The target was an Hpt domain-containing protein from Arthrobacter.

Target sequence: MLPLILSPQGRVPLIDHNTLLTLADQLDNPSAVKAFILDFIHVWDERFTRLADTVSRRDHAAAMEAVLSVRTSSMMVGAARLASLASTLEESVRLNDLSGAADILPSVEACGIQTIRELALCSEAVLG

Starting binder sequence: NKKEIIEKLLDLLYKIYYLIQFKFDFKIFILKFKIKKASSSSSSSSKKIKKLRKKLKILKKFRELLKKVFRKVYKFLQKKIEKN

All structures were predicted, and the binding outcomes were computed from their interfaces rather than measured.

The Y74F mutant was predicted to bind far worse than the starting design. On the binder's second helix, Y74 had rested against target H60, A61 and M64, whereas the mutant could not be placed reliably on the target. Only a hydroxyl was removed, and since it had no identified hydrogen bond to the target, the contacts did not explain the loss.

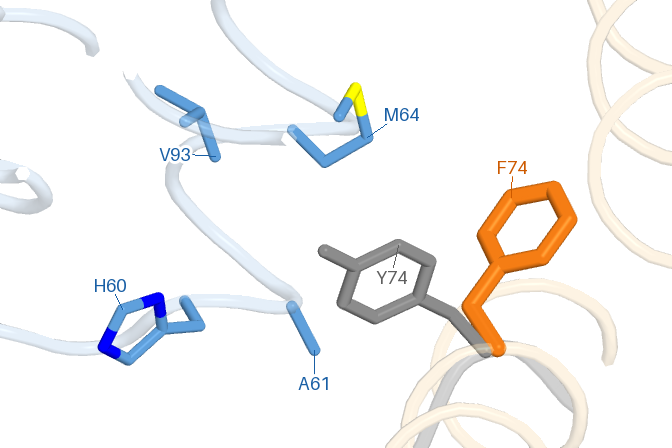
Y74F overlaid on the parent's pose near target H60, A61, M64 and V93, with the old side chain gray, the new one orange and target residues blue. In every panel, a dashed line is a polar contact in that particular model; only those that persist from model to model count as bonds in the text.

With Y18R, in the first helix, predicted affinity increased. The tyrosine had touched target T72, while the arginine lay along target L68 and R71 and formed a salt bridge with target E90. This pairing may have outweighed both the nearby positive charge of target R71 and the loss of binder Y17's hydrogen bond to target E65. The mutant became the parent.

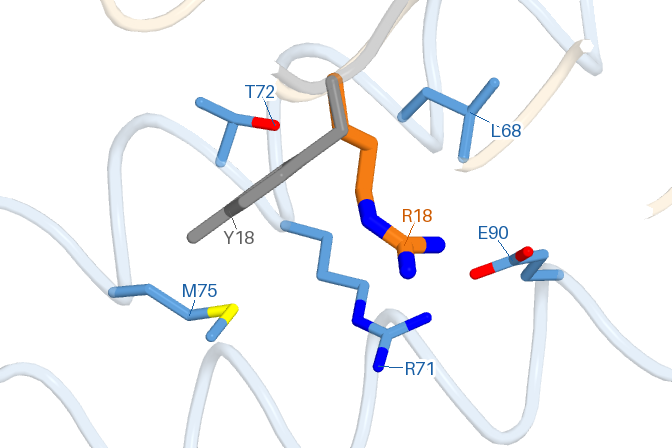
Y18R with target L68, R71, T72, M75 and E90.

F22L/F70V underperformed its parent by a wide margin in silico and yielded no dependable binding pose. Binder F22, in the first helix, had contacted target M76, and binder F70, in the second, had covered target M64, E65 and L68. Both replacements were smaller and probably left hydrophobic surface unfilled, although their effects could not be separated.

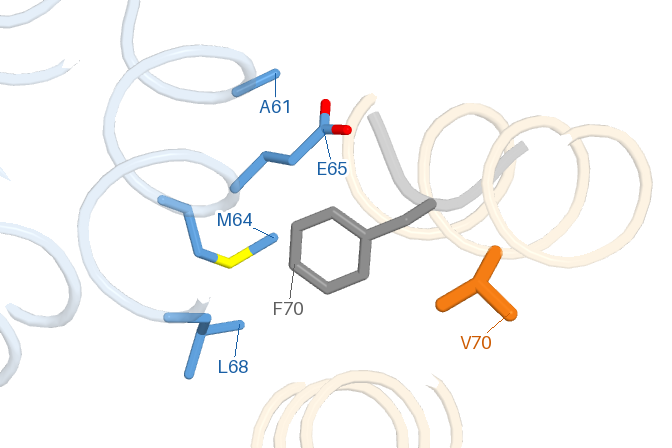
F70V with target A61, M64, E65 and L68.

Q21E/E82L left predicted affinity about the same, and the parent was kept. In the first helix, glutamate preserved the glutamine's hydrogen bond to target T72, consistent with either side chain acting as an acceptor, while its packing shifted from target L68 to T72. Binder position 82, in the second helix, made no persistent target contact as either residue.

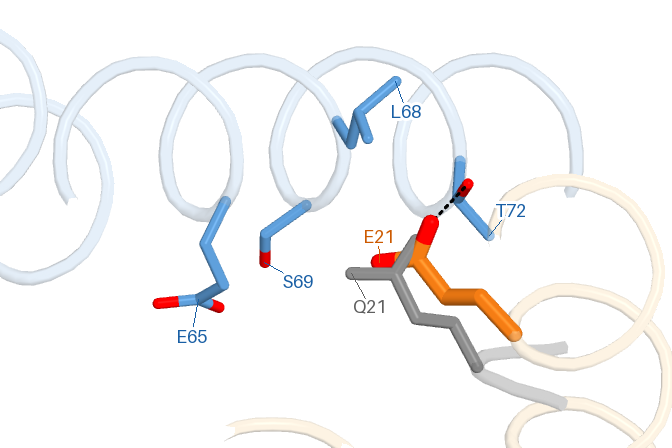
Q21E with target E65, L68, S69 and T72.

Predicted affinity decreased with R18F. The ring lay against target R71, T72 and M75 but could not form the salt bridge to target E90, and binder Q21 lost its hydrogen bond to target T72. Arginine had thus outperformed both aromatic residues at this position, suggesting a preference for a flexible, charged side chain.

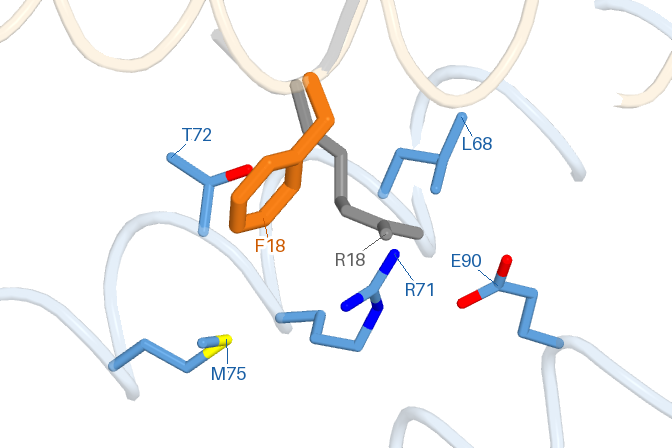
R18F with target L68, R71, T72, M75 and E90.

The second-helix mutant K67R/K75R outperformed the parent in silico and replaced it. Binder R67 kept the lysine's contact with target E65 and added a salt bridge to it, despite remaining near the positive target R50. Binder R75 likewise stayed against target A61 and gained a salt bridge to target D59. Arginine's longer reach plausibly helped, though neither mutation was tested alone. The bridge from binder R18 to target E90 disappeared, so the improvement did not require it.

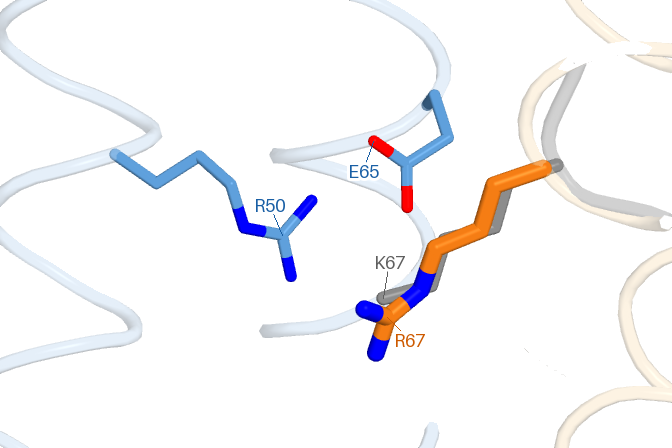
K67R with target R50 and E65.

L10I was predicted to bind much worse. Neither side chain at this first-helix position consistently touched the target, so direct contacts offered no explanation. Elsewhere, binder Y14 gained a hydrogen bond to target E90, but binder Q21 lost its bond to target T72 and binder F70 lost contact with target L68. The β-branched isoleucine may have disturbed the binder's own helix packing.

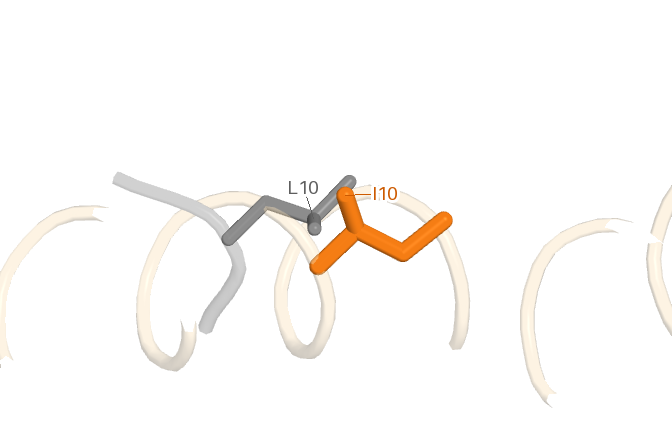
L10I, with no target residue close enough to be drawn.

F22P/S44G underperformed in silico. Proline gave up the phenylalanine's contact with target M76 and only grazed target T72, while binder position 44, in a loop, had no lasting target contact before or after. Binder F33 also came away from target S31 and A35. Proline might have distorted the first helix, but a contribution from the glycine could not be excluded.

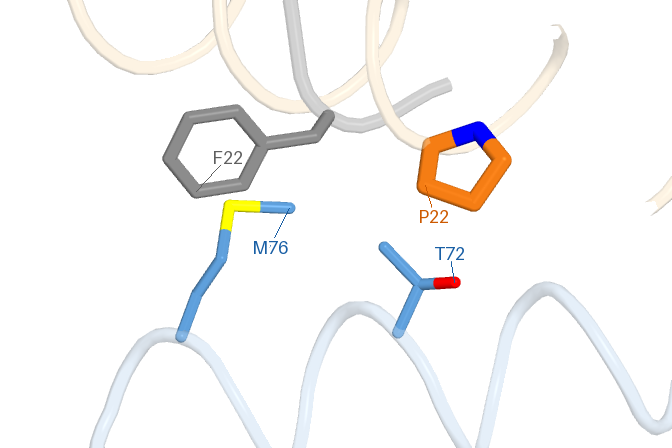
F22P with target T72 and M76.

Predicted affinity increased with D25L/F26M, and both first-helix mutations were carried forward. Binder D25 had formed a salt bridge with target R47, whereas leucine settled against target F36, S73 and M76. At binder position 26, methionine retained the contact with target M76 but not that with L27. Nonpolar packing appeared to suit this patch better than the salt bridge, although the gain belonged to the pair.

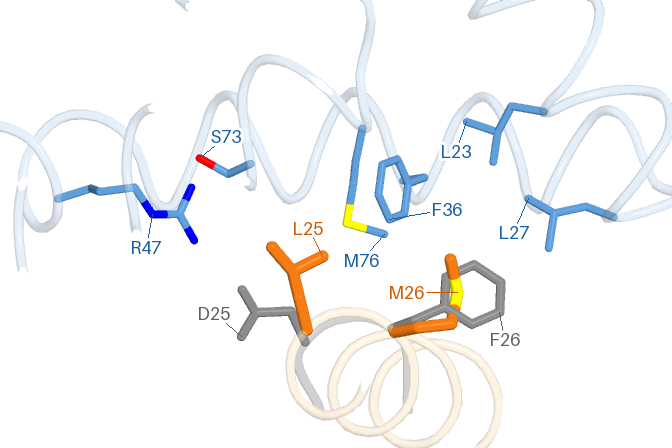
D25L/F26M with target L23, L27, F36, R47, S73 and M76.

For Y17F/L25S, also in the first helix, predicted affinity fell sharply. Binder F17 kept the tyrosine's contact with target E65 and added L68, but the small, polar serine at position 25 lost target F36 and S73, retaining M76. Binder Q21 also lost its hydrogen bond to target T72. Poorer hydrophobic coverage, the missing tyrosine hydroxyl or both could have been responsible.

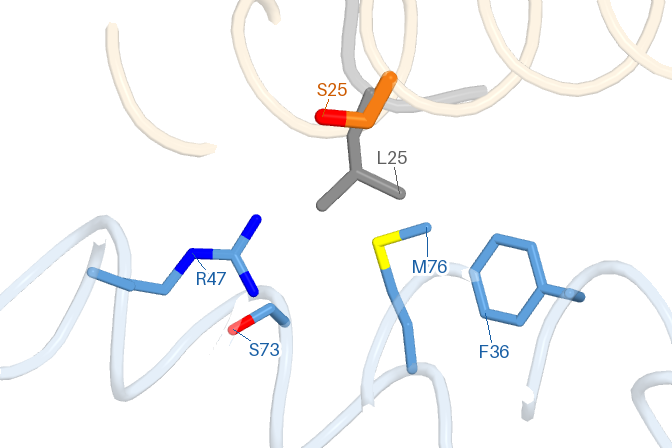
L25S with target F36, R47, S73 and M76.

F70Y was also predicted to bind far worse than the parent. The tyrosine still met target M64 and E65 but no longer L68, and binder R71 lost its salt bridge to target E65. New hydrogen bonds from binder Y14 to target R71 and E90 did not compensate. Together with the valine-containing mutant, this suggested that the site favored a large ring without a polar tip.

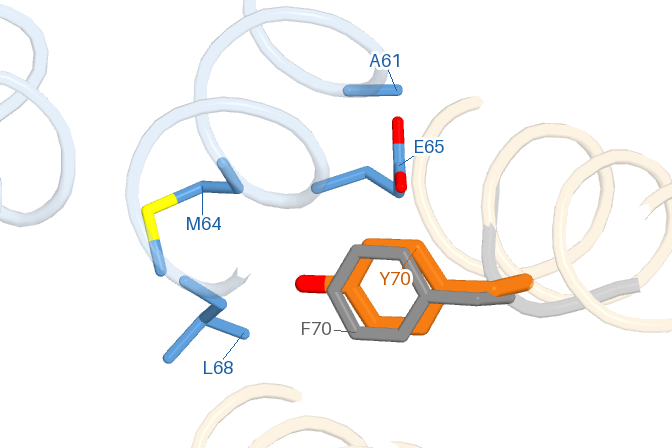
F70Y with target A61, M64, E65 and L68.

F29L performed on a par with the parent in silico and was not retained. In the first helix, leucine kept the phenylalanine's contacts with target F36 and D39 but lost A35, amid mixed gains and losses elsewhere. An aromatic ring therefore seemed unnecessary here.

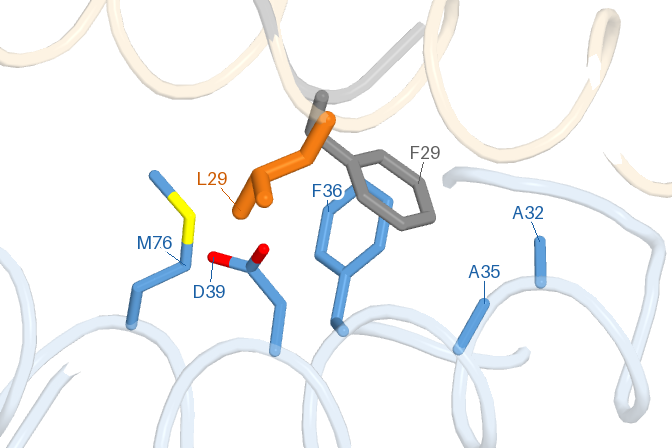
F29L with target A32, A35, F36, D39 and M76.

Y17F/K32Y underperformed severely in silico, and its position on the target was uncertain. In the parent's first helix, Y17 had contacted target E65 and K32 had formed a salt bridge with target D39, which a neutral tyrosine could not replace. Both mutants containing Y17F had fared much worse, but each carried another mutation, leaving the hydroxyl's role unresolved.

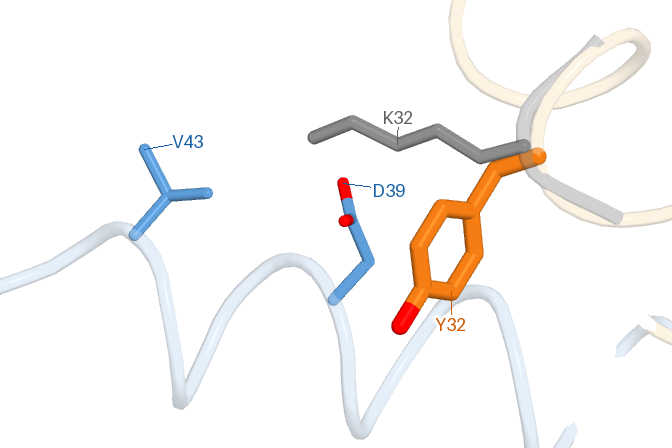
K32Y overlaid on the parent's pose near target D39 and V43.

Y74N/R75K lowered predicted affinity. The short asparagine touched target A61 but not H60 or M64, both of which the tyrosine had reached. The lysine also stayed on target A61 but lacked the salt bridge to target D59, and binder R71 lost its bridge to target E65. Reduced packing and charge pairing along the second helix were both plausible causes.

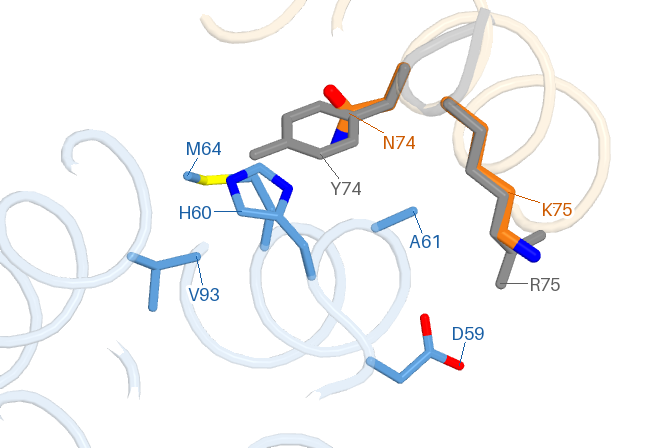
Y74N/R75K with target D59, H60, A61, M64 and V93.

F22L/R75L was predicted to bind worse. Binder L22 preserved the contact with target M76 and added T72, while binder L75 remained against target A61 without the salt bridge to D59. The lost bridge was the more evident cause, though it was not isolated. The decline was milder than for F22L/F70V, hinting that F70V had contributed there, albeit in a different parent.

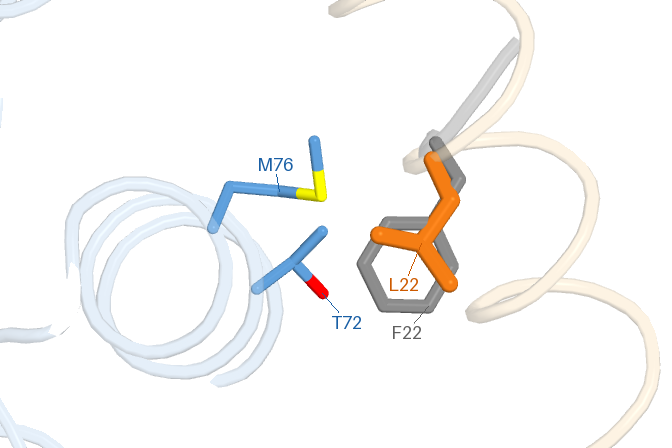
F22L with target T72 and M76.

F29V outperformed the parent in silico and was adopted. Despite its smaller size, valine contacted target A35, F36 and D39, just as phenylalanine had. Binder Y17 and Q21 gained hydrogen bonds to target E65 and binder M26 reached target F36, although binder L25 lost target F36 and binder R71 lost its salt bridge. Valine may have let the first helix seat more favorably while keeping the contact with target A35 that leucine had lost.

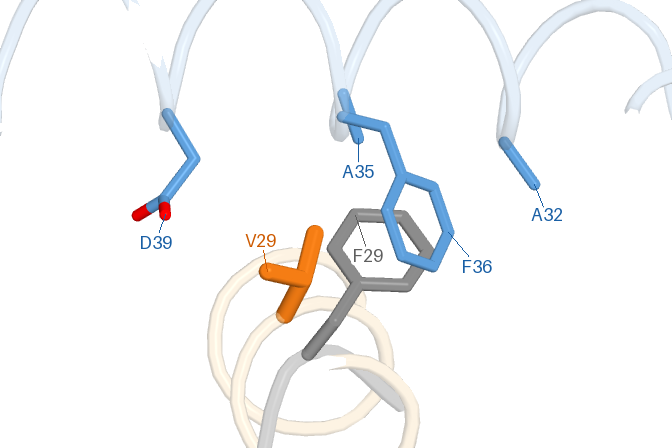
F29V with target A32, A35, F36 and D39.

This mutant was the best design overall. It carried Y18R/D25L/F26M/F29V/K67R/K75R, had a confidently modelled interface and was predicted to bind far better than the starting design.

Final binder sequence: NKKEIIEKLLDLLYKIYRLIQFKFLMKIVILKFKIKKASSSSSSSSKKIKKLRKKLKILKKFRELLRKVFRKVYRFLQKKIEKN

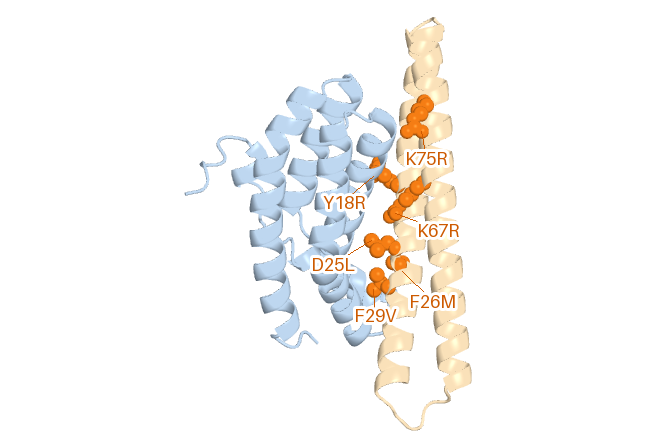
The final complex, with the target pale blue, the binder pale orange and side chains that differ from the start shown as orange spheres.

Overall, the predictions favored a binder whose helices covered two hydrophobic regions of the target. Around target M64 and L68, they favored phenylalanine at binder position 70 and tyrosine at 74, alongside the unvaried Y14. Around target F36 and M76, they favored nonpolar side chains: binder F22, L25, M26 and a compact V29.

At the polar sites, the predictions favored arginine at binder position 18, along target L68 and R71, and at 67 and 75, paired with target E65 and D59. The best design also kept salt bridges from binder K32 to target D39 and from the unvaried binder D11 to target R94. Binder Y17 and Q21 supplied hydrogen bonds to target E65, and Q21 to target T72, with glutamate apparently tolerated at 21.

The clearest changes to avoid were adding a hydroxyl at binder position 70, removing one at 74, an aromatic residue at 18 and isoleucine at 10, even though that position lay outside the interface. On the weaker evidence of paired mutations, the predictions also disfavored shrinking binder positions 22, 25, 70 or 74 and replacing binder Y17, K32 or R75.